The starting design was a 69-residue minibinder, a long N-terminal loop followed by helices, that lay against a DUF4176 domain-containing protein from an unclassified Sarcina.

Target sequence: MVKWNGLLPLGSIVLLNGSDKRMQIIGQVQADAVTHKVYDYAAVPFPEGYIDENELAMFQHEDIRLINAIGHLDDGEWEALAHLKELRDDLREGRVTVEELLERRGHTNV

Starting binder sequence: SLPYPEADEDIPVDPESPAYAIMKLVEEEGLTPEEFIRGYREIEELMRRYGLSAEEAGEIVREAIRERR

Here is the predicted structure of the unmutated complex.
Amino acid sequence: MVKWNGLLPLGSIVLLNGSDKRMQIIGQVQADAVTHKVYDYAAVPFPEGYIDENELAMFQHEDIRLINAIGHLDDGEWEALAHLKELRDDLREGRVTVEELLERRGHTNV
Amino acid sequence: SLPYPEADEDIPVDPESPAYAIMKLVEEEGLTPEEFIRGYREIEELMRRYGLSAEEAGEIVREAIRERR
């Protein structure tokens, strides 16, 4: 009986609610450039990996029903997770806008 | 502070996985981030190299952590 507190590391393998297909996390705190909805994770099927955008899943931490593996952790990933946690908090509290996030990541709307 | 797993009921971990074993050590021993990183890697290696269960590997790593303290 285990709870993971905070964002899962890159490379973590999970099962989502309503599916038995393993998904591997390849991104965190991702904004949809069209809808501006912020998701906790982006993931691809495991072990197939990225095939095309139709099989990329974006979801929230709450959509995970089982953790199969925790991704590789080193000092760099720990620092990245701490930064991403702050970013997610800033987005939720309105200290950073989705437009600012998209601009930082190279998504420019004209 | 650094992300640190806590034992809870919200998202279950596969009980046969190395992730379960390390998170059980977090609950029972109170691991530092360094101990977590090293211990998780050690559990995975023990299971892969020697065919140990997650429980067996977890107990070996528990002893190693206690000896290093």

All structures and outcomes were computed, and none came from an assay. The binder's loop ran along a target strand, pairing the backbones of P12 and D14 with target I67, while I11 nestled among target H61, I64, L66 and I67. From the first helix, A19, Y20 and M23 covered a patch formed by target V2, W4 and I70. From the second, F36, I37 and Y40 reached target W4, I70, L73, D74 and W78. Each round mutated the baseline, the best design up to that point.

The first round combined the loop mutations P5Q, E6R, I11V and D14Y. P5 had grazed target N5, E6 had no lasting partner, I11 occupied the site beside target I64, and D14 paired with the strand. The predicted takeaway was that binding deteriorated. The variant could not be placed reliably on the target, and no single mutation could be blamed.

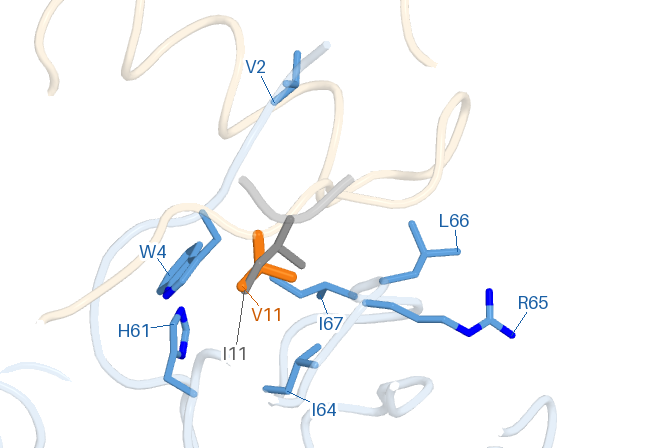
I11V beside target H61, I64, L66 and I67, with the old side chain gray, the new one orange and target residues blue. Dashes in these pictures mark polar contacts in a single prediction; the text follows the consensus of the predictions, so the two can differ.

Round two made V13A and A19S. Loop residue V13 had rested on target V2 and I67, and A19, in the first helix, on target I70. The variant showed a loss in predicted affinity relative to the baseline, and no dependable pose emerged. Trimming one nonpolar side chain and making another polar may have weakened the hydrophobic contact.

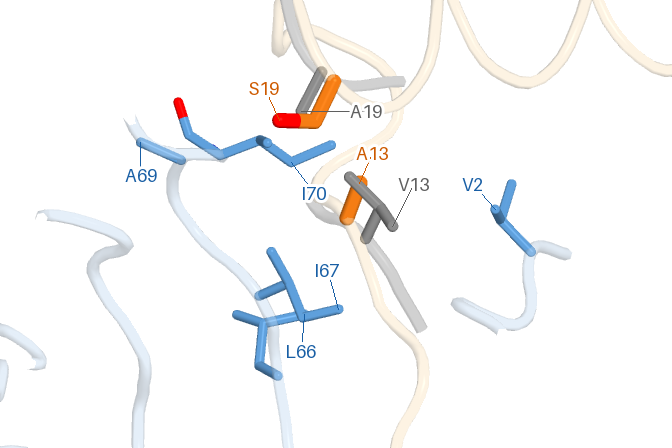
V13A and A19S, laid onto the baseline pose, near target V2, I67 and I70.

Round three tested E9P at a loop position with no persistent target contact. In the computed comparison, this mutant looked like a wash. The proline lay against target H61 and E62, and its backbone hydrogen-bonded to H61, but these contacts brought no net benefit. A new approach between binder D8 and target D40, both negative, may have offset them.

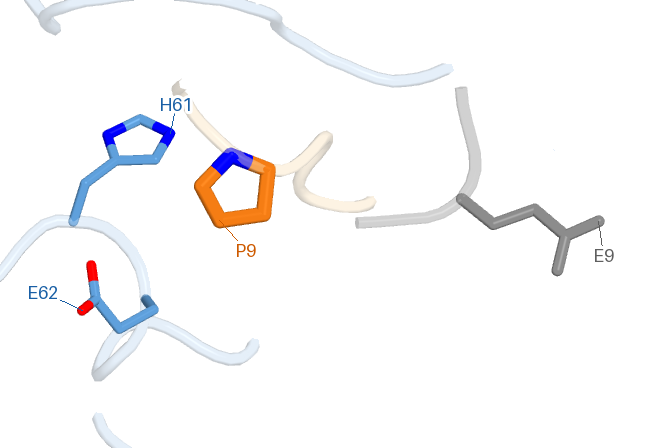
E9P beside target H61 and E62, with the baseline laid onto the new pose.

Round four introduced P5L, E9T and P12Y in the loop and Y40N in the second helix. P5 and E9 had contributed little contact, whereas P12 lay on target R65 and L66, and Y40 touched target I70 and hydrogen-bonded to its backbone. Of the two designs, the better predicted binder was the baseline. The variant's placement was uncertain, though losing two prolines could have loosened the loop, and asparagine offered I70 less surface than a ring.

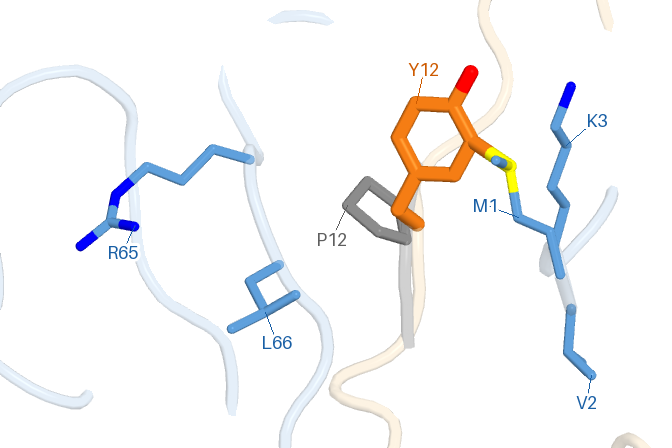
P12Y with target K3, R65 and L66.

Round five made A19Y alone, replacing the methyl group that met target I70. The verdict was reduced predicted binding, with no trustworthy pose. The first helix probably sat too close to the target here to accommodate an aromatic ring.

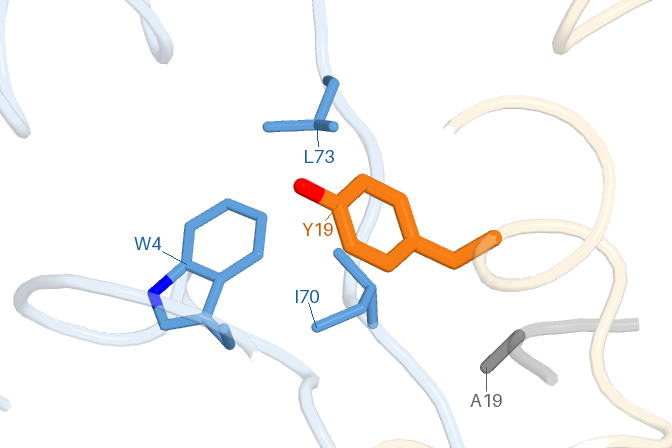
A19Y with target W4, I70 and L73.

Round six joined A7P, D8S and D14P in the loop with I37N in the second helix. A7 had no regular partner, D8 brushed target K3, D14 paired with target I67, and I37 pressed on target L73, D74 and W78. Binding was predicted to weaken, and the complex was not convincingly modelled. Proline lacks the backbone NH used in strand pairing, and asparagine suits a largely nonpolar patch poorly, so either could have contributed.

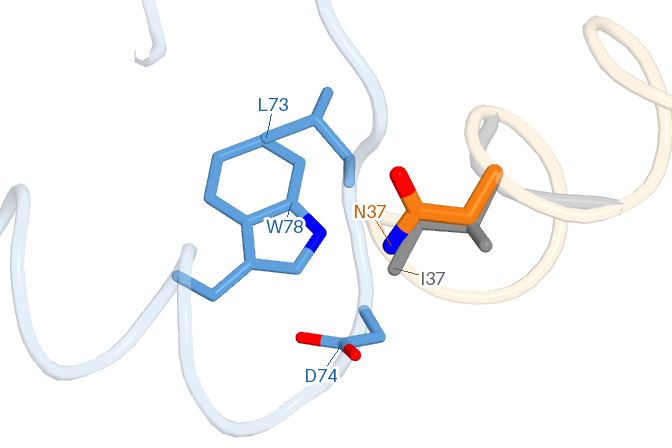
I37N, laid onto the baseline pose, with target L73, D74 and W78.

Round seven paired I11V with I37F, altering the side chains that met target I64 and W78, respectively. Afterwards, predicted affinity was on a par with the baseline. Both replacements kept their predecessors' partners, and V11 added a backbone hydrogen bond to target W4, although binder D10 lost its salt bridge to target K3. Both sites seemed to accept other hydrophobic shapes, which suggested that I11V alone did not explain round one.

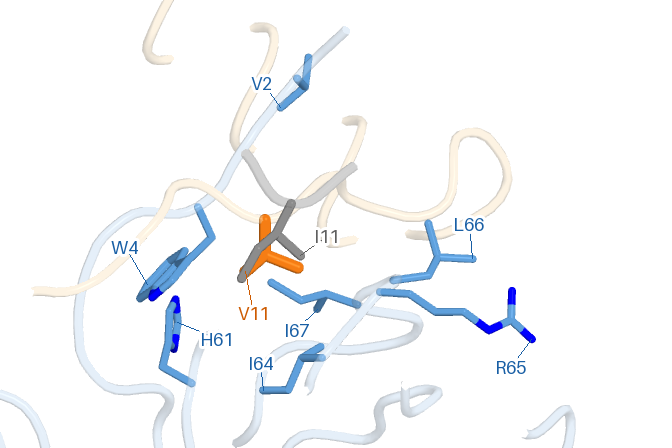
I11V among target W4, H61, I64, L66 and I67.

Round eight made Y4F and D8S in the loop, where Y4 had only skimmed target N5 and W78, and D8 target K3. As modelled, the pair made little difference. F4 held no lasting contact and S8 grazed target N5, so neither the hydroxyl nor the charge appeared essential. The starting design remained the baseline.

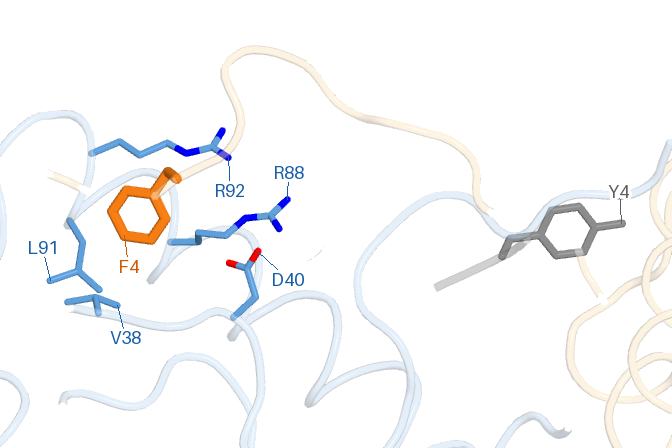
Y4F near target R88, L91 and R92, with the baseline laid onto the new pose.

Round nine combined I11L, P12D and V13I, in the stretch running along the target strand, with P33K in the second helix, where proline had scarcely reached target W78. The stronger predicted binder was the variant, and all four mutations were carried forward. L11 retained target H61, I64 and I67 and formed a backbone hydrogen bond with target W4. D12 kept the strand pairing and made a salt bridge to target K3, which binder D10 gave up, while I13 settled on target K3 and W4. K33 lay against target W78 and formed a salt bridge with target D75. Better charge matching was a plausible reason, but this round could not apportion the credit.

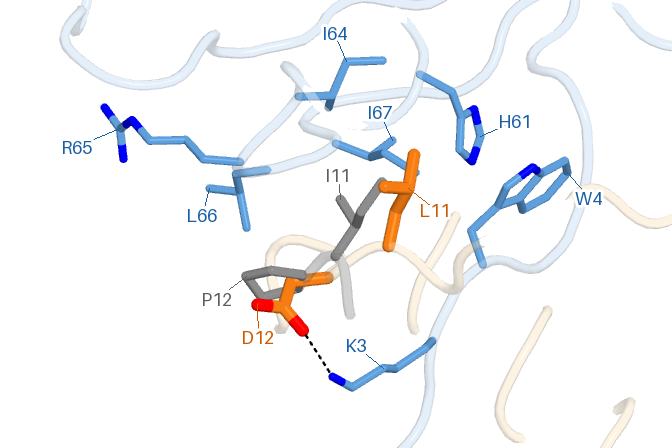
I11L and P12D with target K3, W4, H61, I64 and I67.

Round ten made the reversion K33P, removing the lysine that met target D75 and W78. The computed verdict was reduced binding. Proline still touched W78, but the salt bridge was gone, as were some contacts of the binder's loop. This single change supported a real contribution from K33, probably through its positive charge.

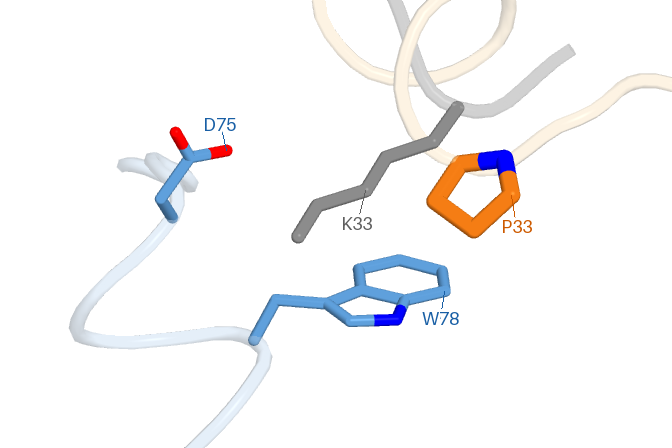
K33P with target D75 and W78.

Round eleven tested Y40H in the second helix, where tyrosine both leaned on target I70 and hydrogen-bonded to its backbone. Predicted binding improved, and H40 entered the baseline. Histidine kept the contact with I70 but not the hydrogen bond, which was evidently dispensable. A smaller ring may have fitted more comfortably, although the contacts did not establish why.

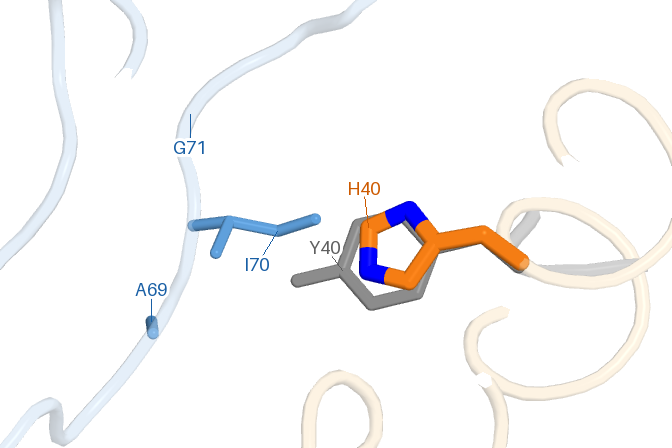
Y40H with target A69, I70 and G71.

Round twelve made K24V, at a first-helix position touching target V2, and A64R, at a third-helix position with no steady partner. The variant gained predicted affinity over the baseline, and both mutations were kept. V24 stayed on V2, binder M23 regained its contact with it, and binder Y20 hydrogen-bonded to its backbone, while some early loop contacts lapsed. R64 did not engage the target. Valine against valine was the likelier explanation, though the mutations were never separated.

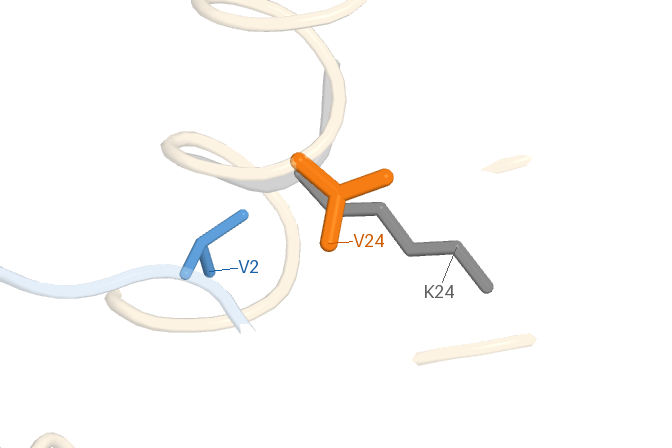
K24V beside target V2.

Round thirteen introduced P3Q near the binder's N-terminus, where the proline had no consistent contact. By prediction, the mutant looked no different in affinity, and it was not adopted. Glutamine found no partner either, suggesting that this position mattered little.

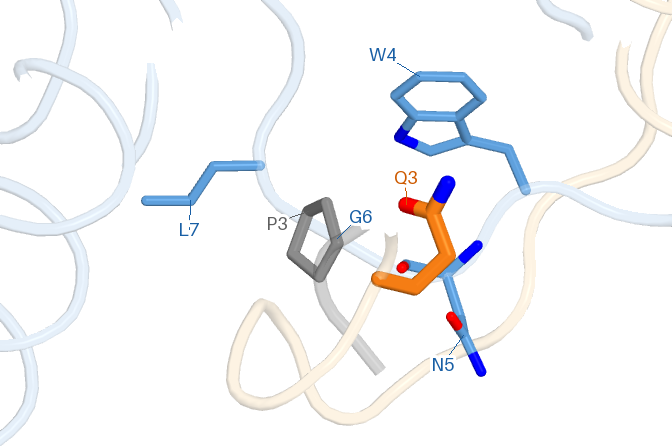
P3Q near target W4, N5, G6 and L7.

Round fourteen shortened a loop side chain with E6D, where the glutamate had just reached target K85. The prediction favored the variant, which became the baseline. The contacts did not account for this: D6 had no regular partner, and a salt bridge from binder D8 to target R92 disappeared. An effect on the loop's preferred shape was possible.

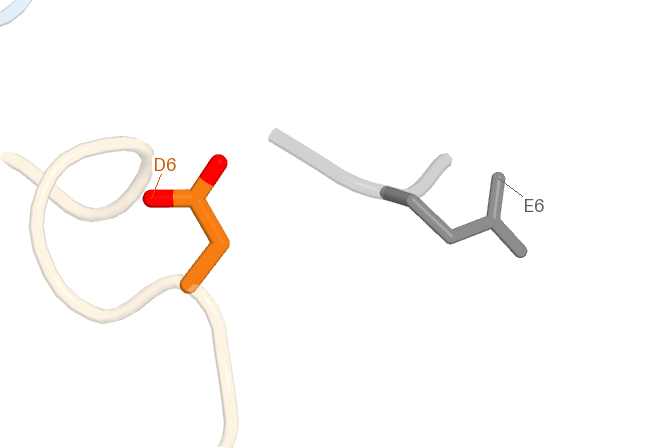
E6D, with the baseline laid onto the new pose and no target residue close enough to draw.

Round fifteen made the same substitution, E16D, at a loop position that did not engage the target. The verdict was unchanged predicted binding, and E16 stayed. Aspartate likewise touched nothing consistently, as might be expected of a conservative change away from the interface.

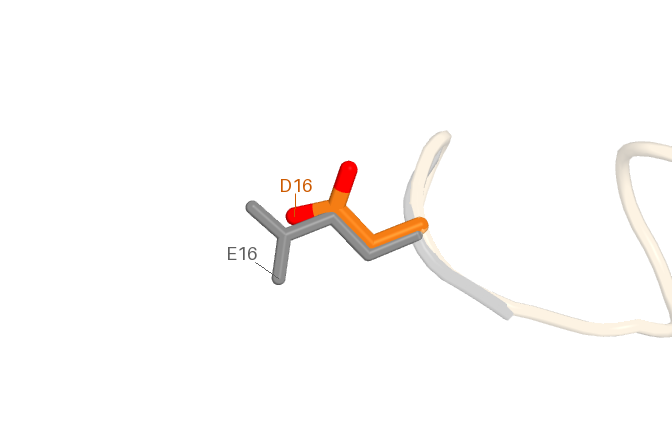
E16D, with no target residue close enough to draw.

Round sixteen combined A19L, M23S and E27I in the first helix with I37K in the second. A19 had met target I70, M23 target V2 and W4, E27 target V2, and I37 target L73, D74 and W78. Predicted binding deteriorated sharply, and no credible pose remained. Crowding at position 19, lost nonpolar surface at 23 and a charge at 37 were all possible causes.

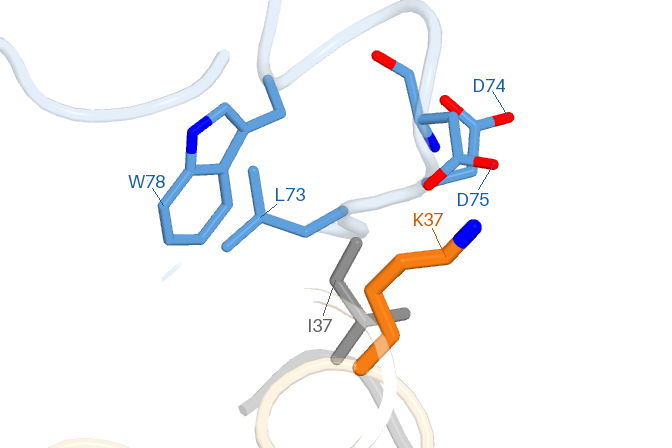
I37K, laid onto the baseline pose, with target L73, D74, D75 and W78.

The best design was therefore that of round fourteen, carrying E6D, I11L, P12D, V13I, K24V, P33K, Y40H and A64R. It was predicted to bind far better than the starting design, with a confidently modelled interface.

Final binder sequence: SLPYPDADEDLDIDPESPAYAIMVLVEEEGLTKEEFIRGHREIEELMRRYGLSAEEAGEIVRERIRERR

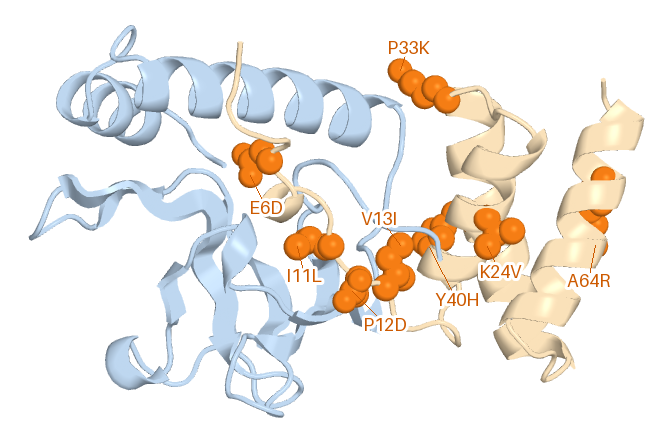
The final complex, with the target pale blue, the binder pale orange and side chains differing from the start as orange spheres.

For this target, the predictions favored a loop whose backbone paired with target I67 at binder positions 12 and 14, anchored by aliphatic side chains at 11 and 13. On the helices, they favored alanine at 19 and histidine at 40 against target I70, nonpolar residues at 23 and 24 over target V2, and large hydrophobic residues at 36 and 37 against target L73 and W78. Complementary charges bordered this core: lysine at 33 facing target D75 and E79 and, on less direct evidence, aspartate at 12 facing target K3. Aspartate was preferred to glutamate at 6, for reasons that remained unclear. The clearest changes to avoid were a bulky residue at 19 and a return to proline at 33. Polar replacements at 23 or 37, and substitutions at 14, also accompanied weaker predicted binding, though only in combination with other mutations.